# Fitting a minibinder to a β-sheet site on LptC

A binding site built from β-strands poses two chemical problems. Exposed backbone groups need hydrogen-bond partners, while aliphatic and aromatic side chains need a complementary nonpolar surface that leaves nearby charges satisfied or in water. The target here, the LPS export ABC transporter periplasmic protein LptC from Chitinophaga, presents both. All structures and binding outcomes below are computed predictions, and none has been tested by experiment.

Target sequence: MKRTLYILLLALVASGCENDIKTIMEMDQKAAGVEKGAGISIIYSQKAKVTAKLTADSMQRHLESPTYLEFTHGLHIDVYDSTGAITSTVDARHGKYFDGSADVNLWDHVVVKNVKEQRLDARTLNWDSKKQVFTTNDSVRIVSSRTDTLWGTGLESNQDFTNYKILHPSGPFTIHDQDSTGVATDSTEAQE

Starting minibinder, 63 residues: QLPIPVPENPTLMDKLDVMNRVLPEAMDRARRLGLDGKRVEVTFRIENGVIVEVRFIYDDLSQ

Folding the sequences together gives this model.
């Protein structure tokens, strides 16, 4: 009876998706309690408009406690506003997404582009869901234009990367009209 | 399906949390239906902070 109910629920979901069904995970377990997908696209819509899209070439589901998703062959996220314009993108070669806590770890060539078209490059970038901030303790580079680049070690940023603090700025001391530099140091920018 | 609490103005991270909580069932269903090796796309529809629809779209990646 319970199994019949689950089959009916799955059938109801399948019948709602009789159109072209696309994407199956790759089953390549490296340890007990691991499930892999071949590729995934996740489209998040609100009011019939796409607001976010995640694409990954390979995803693993680790059935440990806590359960998490791991992306081992690239992760790309597009974020849209209400007009359908992309407001930011996130790229990383590797990532983890933890069930329950909603913490995220990204590493290996992390690239973020925000709504102001600033580009952040880092080796690691972590979402702290309790503090609602992105952080890293690694080297960061923020490119605001072809000629404006900020360097440092450590970063704390809001979720859309429009308000950020570089914890230990690097490079020559320069007084500038940039206000995104950490207040604990007097080294703000190596170039403009 | 059980309601998944979602803030009224979900951030990207809130949306990823919803995706993470729904993906295990999508993957389990794909396996039980023999869709291993096919790509799964999942669409969520959010109304008033409640998921009201989850759709699964599968693609055959075996070419």
């Amino acid at each position: 009876m319970k199994r019949t109910l689950y089959i009916l629920l799955l059938a109801l979901v399948a019948s709602g998706c009789e159109n072209d069904i696309k994407t199956i995970m790759e089953m390549d377990q490296k340890a007990a309690g691991v499930e892999k997908g071949a590729g995934i696209s996740i489209i998040y819509s609100q009011k019939a408009k796409v607001t976010a899209k995640l694409t990954a070439d390979s995803m693993q589901r680790h059935l440990e406690s806590p359960t998490y998703l791991e992306f081992t062959h690239g992760l790309h996220i597009d974020v849209y506003d209400s007009t359908g314009a992309i407001t930011s993108t996130v790229d990383a070669r590797h990532g983890k997404y933890f069930d329950g806590s909603a913490d995220v770890n990204l590493w290996d060539h992390v690239v973020v582009k925000n709504v102001k078209e600033q580009r952040l490059d880092a080796r690691t970038l972590n979402w702290d869901s309790k503090k609602q901030v992105f952080t890293t303790n690694d080297s960061v580079r923020i490119v605001s234009s072809r000629t404006d680049t900020l360097w440092g070690t450590g970063l704390e940023s809001n979720q859309d990367f429009t308000n950020y603090k570089i914890l230990h700025p690097s490079g020559p001391f320069t007084i500038h009209d940039q206000d995104s530099t950490g207040v604990a140091t007097d080294s703000t920018e190596a170039q403009e | 399906q059980l309601p998944i609490p979602v803030p009224e103005n979900p951030t990207l991270m809130d949306k990823l949390d919803v995706m993470n909580r729904v993906l295990p069932e999508a993957m389990d269903r794909a396996r039980r239906l023999g869709l291993d090796g096919k790509r799964v796309e999942v669409t969520f529809r959010i109304e008033n902070g409640v998921i009201v629809e989850v759709r699964f779209i599968y693609d055959d990646l075996s070419q």

In the starting model, the binder's first helix lies against the target's sheet, and its first strand runs beside target residues 39 to 46. Each design makes a mutation in the current lead, meaning the best binder so far, which is initially the starting sequence.

## Design 1: Met13Trp

Is Met13Trp likely to improve, impair or maintain binding?

Result: It likely impairs binding, and the mutation is dropped. Met13, in the binder's first helix, rests against target Trp127 and Phe134, whereas the tryptophan design has no reliable modeled pose. Methionine can bend to fit aromatic neighbors, and a rigid indole may be too bulky here.

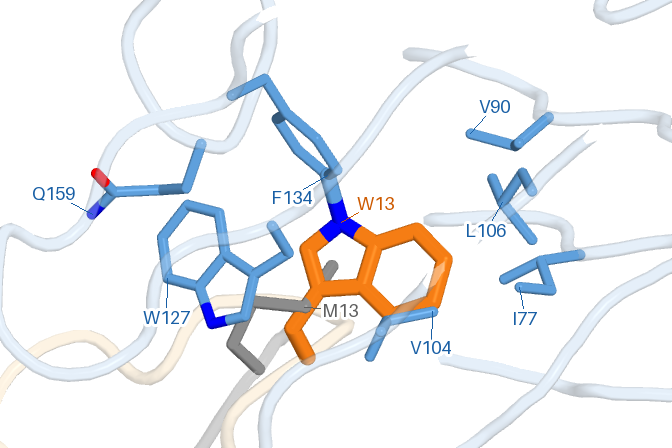
Met13Trp is shown with the old side chain in gray, the new one in orange, and target residues including Trp127, Phe134 and Gln159 in blue. Each close-up shows one of several predicted models, with close polar atoms joined by dashes; only those that persist from model to model count as bonds in the text.

## Design 2: Asp59Ser

How should Asp59Ser rank against the current lead in predicted binding?

Result: About level, so the lead stays. Asp59, on the binder's second strand, makes no lasting target contact, which may be why its charge seems dispensable. The serine design's placement is uncertain.

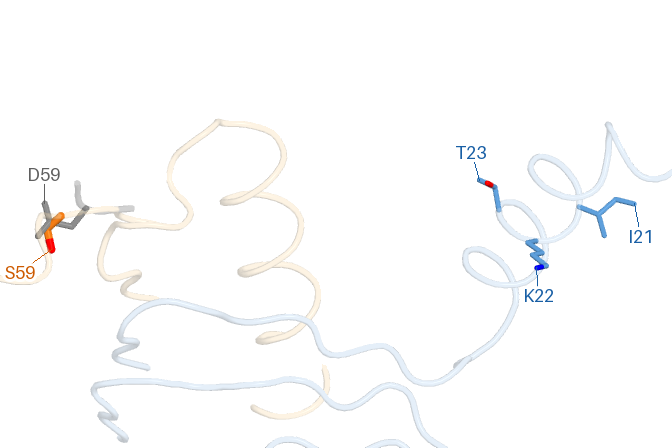
Asp59Ser is shown with target Ile21, Lys22 and Thr23.

## Design 3: Leu12Phe

Does Leu12Phe raise predicted binding?

Result: It doesn't; it lowers it, and leucine is kept. Leu12 in the binder's first helix meets target Ile77 and Val79, but the mutant cannot be placed with confidence. Both side chains are hydrophobic, so the larger, flatter ring may simply fit these branched partners poorly.

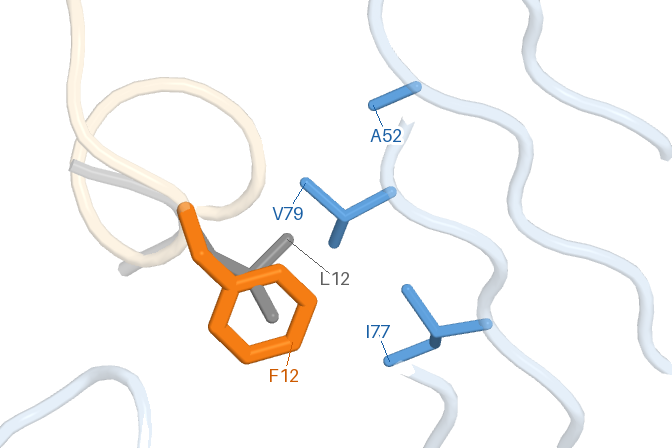
Leu12Phe is shown with target Ala52, Ile77 and Val79.

## Design 4: Ile46Val

Would you expect Ile46Val to improve, impair or maintain binding?

Result: It likely maintains binding, and the lead is unchanged. On the binder's first strand, Ile46 touches target Tyr44 and Gln46. Valine, one carbon smaller, instead forms a backbone hydrogen bond with target Ser45 as the pose shifts. Binder Met13 gains a backbone bond to target Gln159, while the helix loses contacts with target Ile77 and Tyr97. These changes may cancel out.

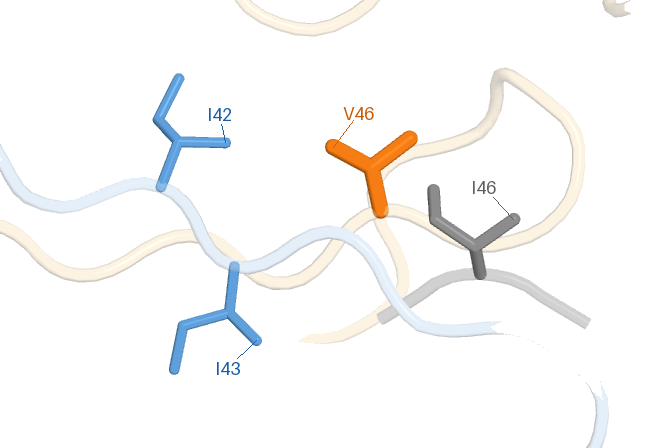
Ile46Val is shown with target Ile42 and Ile43, the old binder overlaid on the new pose.

## Design 5: Asp59Ala

Where should Asp59Ala rank relative to the current lead?

Result: Roughly level in predicted binding, and it is not adopted. Binder Asp59 has no steady partner on the target, and the alanine design yields no dependable pose. Together with the serine result, this suggests that the carboxylate contributes little.

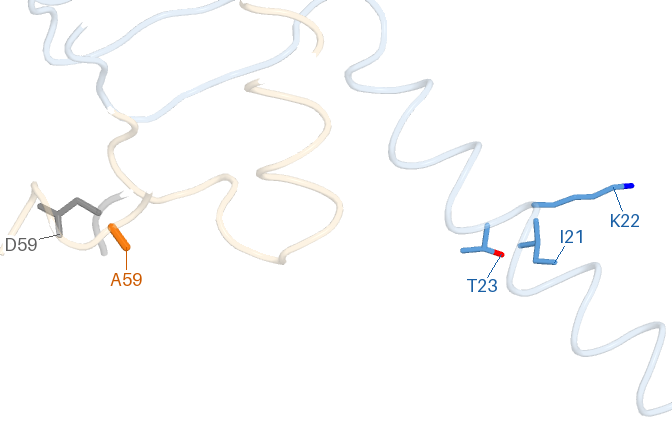
Asp59Ala is shown with target Ile21, Lys22 and Thr23.

## Design 6: Glu25Ile

Is Glu25Ile expected to raise binding?

Result: No; predicted binding is flat, and the lead stands. Neither residue at this position in the first helix consistently touches the target, so the added hydrophobic surface presumably has nothing to cover. The pose shifts: binder Met13 gains a backbone bond to target Gln159, while binder Leu12 and Leu16 part from target Ile77 and Tyr97, respectively.

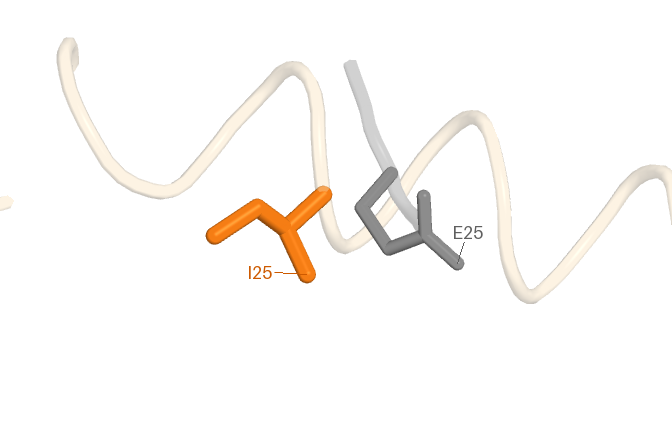
Glu25Ile is shown with the old binder overlaid on the new pose and no target residue near enough to draw.

## Design 7: Ile57Thr

Should Ile57Thr improve, impair or maintain modeled binding?

Result: It likely maintains it, so isoleucine stays. Threonine preserves the β-branching that suits the binder's second strand and adds a hydroxyl. The pose moves, but neither side chain holds a target contact, which is consistent with the neutral outcome.

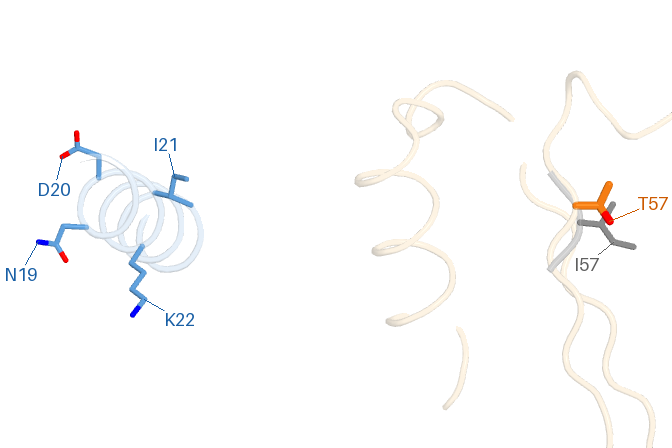
Ile57Thr is shown with target Asn19, Asp20, Ile21 and Lys22.

## Design 8: Met19Gln

How should Met19Gln rank against the current lead?

Result: Below it in predicted binding, so methionine remains. Met19 reaches from the binder's first helix to target Ile42 and Tyr44, while the glutamine design gives no trustworthy pose. Glutamine is similar in length, but burying its amide against this largely nonpolar surface probably costs hydrogen bonds to water.

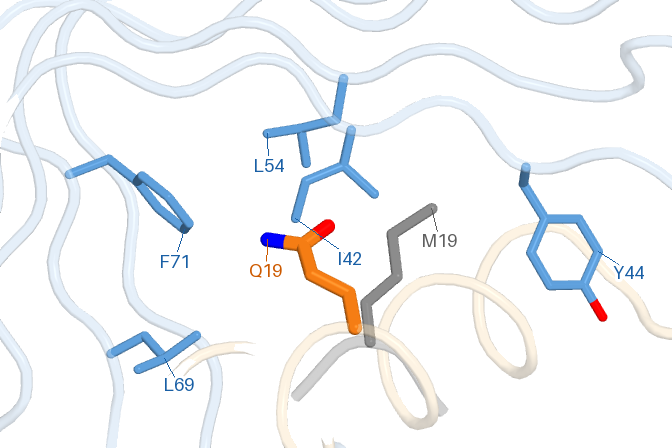
Met19Gln is shown with target Ile42, Tyr44, Leu54, Leu69 and Phe71.

## Design 9: Leu16Tyr

Does Leu16Tyr strengthen computed binding?

Result: It doesn't; it weakens it, and the mutation is discarded. Leu16, in the binder's first helix, nestles against target Ile77 and Tyr97. The mutant's pose is unresolved, but tyrosine's larger ring or its hydroxyl could be hard to accommodate there.

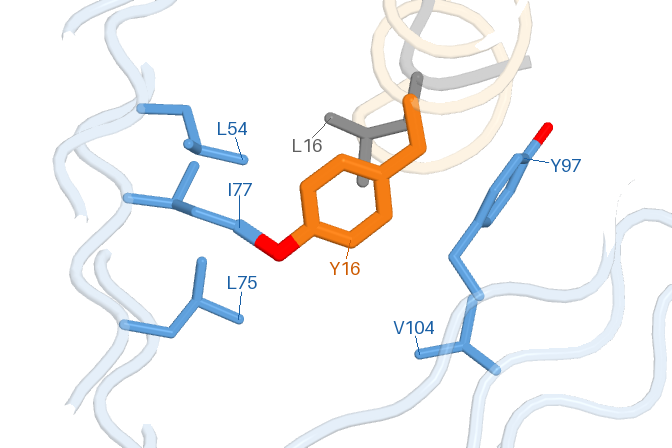
Leu16Tyr is shown with target Leu54, Leu75, Ile77, Tyr97 and Val104.

## Design 10: Ile46Tyr

Is Ile46Tyr likely to improve, impair or maintain binding?

Result: It likely maintains binding, leaving the lead in place. Binder Ile46 lies against target Tyr44 and Gln46. The mutant has no reliable pose, so it is unclear whether the aromatic ring replaces those contacts.

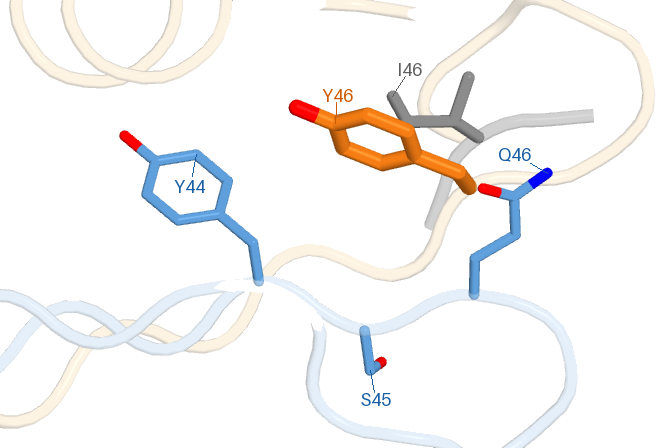
Ile46Tyr is shown with target Tyr44, Ser45 and Gln46.

## Design 11: Asp60Asn

Where does Asp60Asn fall against the current lead in predicted binding?

Result: About level, and it is not carried forward. The mutation removes a charge from a binder loop while preserving size. Although the pose shifts, neither residue engages the target steadily, so the charge probably matters little.

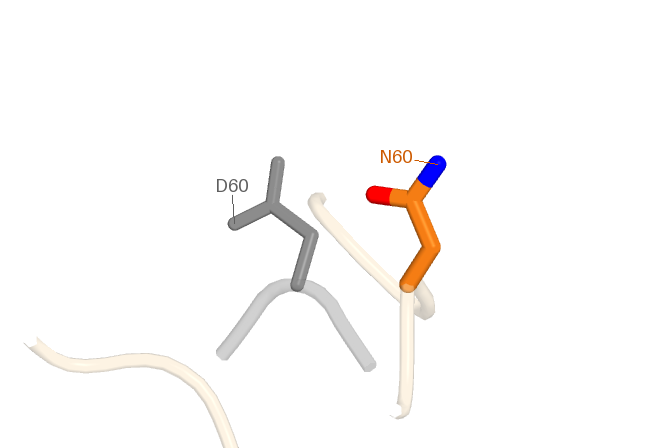
Asp60Asn is shown with the old binder overlaid on the new pose and no target residue close enough to appear.

## Design 12: Leu61Glu

Does Leu61Glu raise predicted binding?

Result: It doesn't; the estimate is flat, and the starting sequence remains the lead. Leu61 sits in a binder loop without a persistent target contact, so a charged replacement may have little to disrupt. How the mutant sits on the target is uncertain.

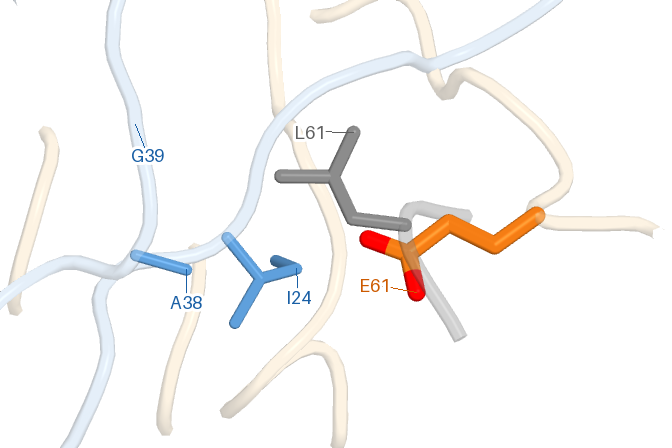
Leu61Glu is overlaid on the earlier design's pose, with target Ile24, Ala38 and Gly39.

## Design 13: Pro24Ile

Would you expect Pro24Ile to improve, impair or maintain binding?

Result: It likely improves binding by a large margin, and this design becomes the current lead. Pro24, within the binder's first helix, touches target Arg61, whereas isoleucine settles against target Leu69 and Asp99. Proline lacks the backbone NH used in helical hydrogen bonding, so isoleucine may both regularize the helix and supply useful nonpolar surface.

The pose also shifts. Binder Leu12 and Met13 gain backbone hydrogen bonds to target Gln159, and Met13 reaches target Val104. Binder Leu12 and Leu16 lose their respective packing with target Ile77 and Tyr97, and binder Lys15 loses its hydrogen bond to target Thr51. The gain therefore cannot be assigned to any single contact.

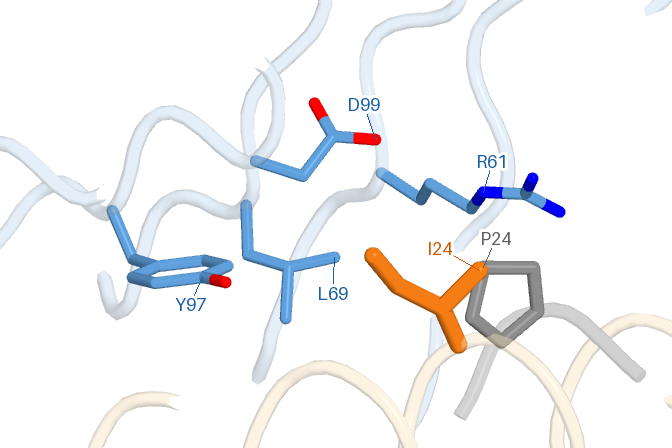
Pro24Ile is shown with target Arg61, Leu69, Tyr97 and Asp99.

## Design 14: Ile46Val

How should Ile46Val rank against the current lead, which now carries Ile24?

Result: Above it in predicted binding, making Pro24Ile + Ile46Val the new lead. Both isoleucine and valine touch target Tyr44 and pair with the backbone of target Ser45, so local contacts do not explain the gain. Elsewhere, binder Leu23 gains target Ile42, binder Met27 trades target Gly37 for Arg61, and binder Lys15 loses target Ala52. The same mutation is neutral in design 4, suggesting that its value depends on the arrangement that accompanies Ile24.

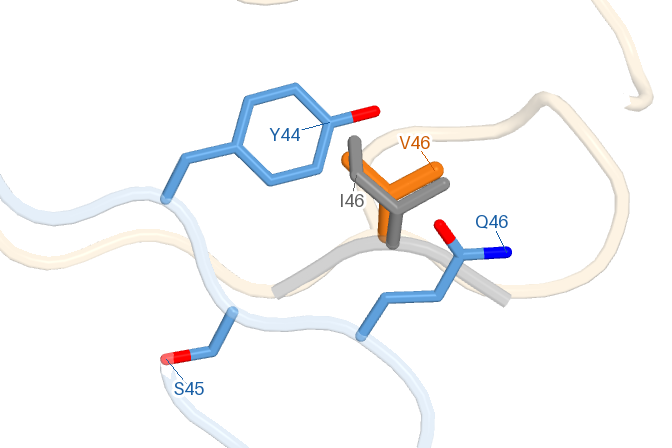
Ile46Val is shown with target Tyr44, Ser45 and Gln46.

## Design 15: Val46Leu

Is Val46Leu predicted to raise binding?

Result: No; it lowers predicted binding sharply, and valine stays. Leucine retains the contact with target Tyr44 and the backbone bond to target Ser45. Binder Met27 loses target Arg61, while binder Val40 gains a backbone bond with target Ala38. These changes do not readily explain so large a drop. Leucine favors strands less than valine, isoleucine or tyrosine does, which may contribute.

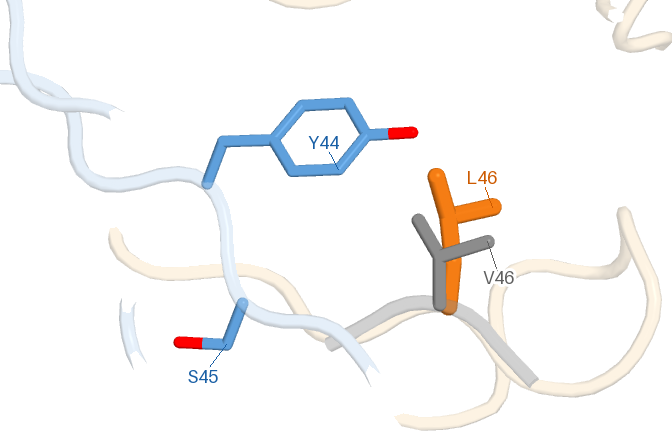
Val46Leu is shown with target Tyr44 and Ser45, the old binder overlaid on the new pose.

## Design 16: Val42Ile

Should Val42Ile improve, impair or maintain modeled binding?

Result: It likely maintains it, and the lead is retained. On the binder's first strand, either residue bonds to the backbone of target Ser41 and Ile43 and leans on target Ile42. Binder Arg39 gains a contact with target Ile40. Both β-branched side chains appear to serve the strand pairing equally well.

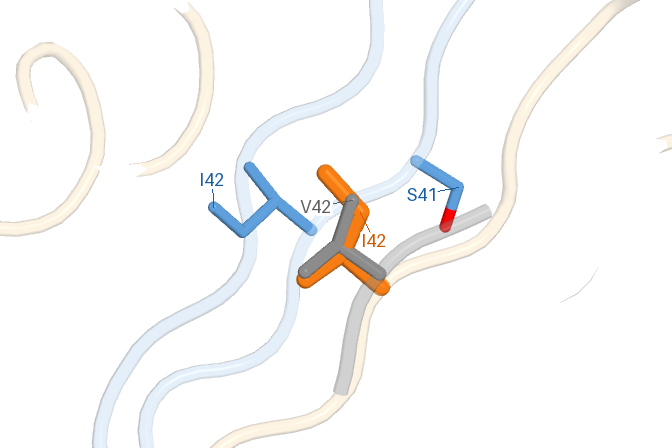
Val42Ile is shown with target Ser41 and Ile42.

## Design 17: Asn20Leu

How should Asn20Leu rank against the current lead?

Result: About level in predicted binding, so asparagine stays. Asn20 in the binder's first helix touches target Leu69 and Tyr97. Leucine keeps these and adds target Leu54 and Phe71, while binder Phe44 gains a backbone bond to target Ser45. However, binder Met19, Val22 and Arg45 lose contact with target Lys53, Ile42 and Ser45, respectively. Those losses may offset the broader hydrophobic packing.

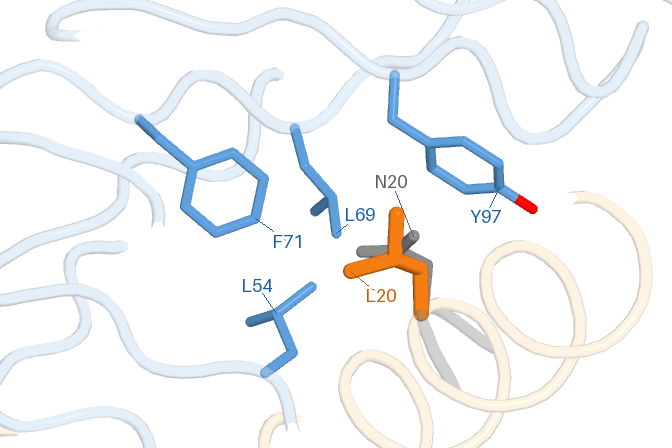
Asn20Leu is shown with target Leu54, Leu69, Phe71 and Tyr97.

## What this target wants from a binder

The best design overall is Pro24Ile + Ile46Val, which is predicted to bind far better than the start and has a confidently modeled interface.

Final sequence: QLPIPVPENPTLMDKLDVMNRVLIEAMDRARRLGLDGKRVEVTFRVENGVIVEVRFIYDDLSQ

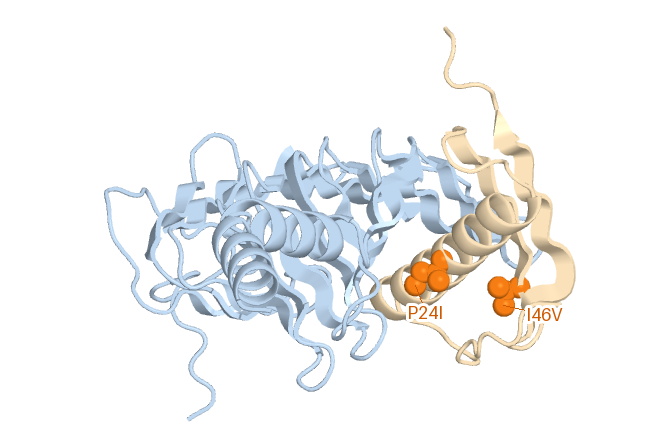
The final complex shows the target in pale blue and the binder in pale orange, with the Pro24Ile + Ile46Val side chains as orange spheres.

The predictions favor a helix that presents aliphatic or flexible nonpolar side chains to the sheet. Binder Leu12 and Leu16 meet target Val79 and Ile77, binder Met13 meets target Trp127 and Phe134, and binder Met19 covers target Ile42, Tyr44 and Leu54. At binder position 24, isoleucine beside target Leu69 is strongly preferred to proline. Binder Leu23 and Met27 extend the packing, and binder Asp28 and Arg31 form salt bridges with target Arg61 and Glu35, though no mutation tests their importance.

The models also favor a strand that pairs with the target's backbone from Gly39 to Ser45, through binder Val40, Val42, Phe44 and Val46. Valine or isoleucine suits position 42, and with Ile24 present, valine ranks above isoleucine and leucine at 46.

The tested changes at binder positions 25, 57, 59, 60 and 61 offer no predicted gain, and neither does leucine at 20. The predictions argue against bulky aromatics at 12, 13 and 16, a polar amide at 19, proline at 24 and leucine at 46.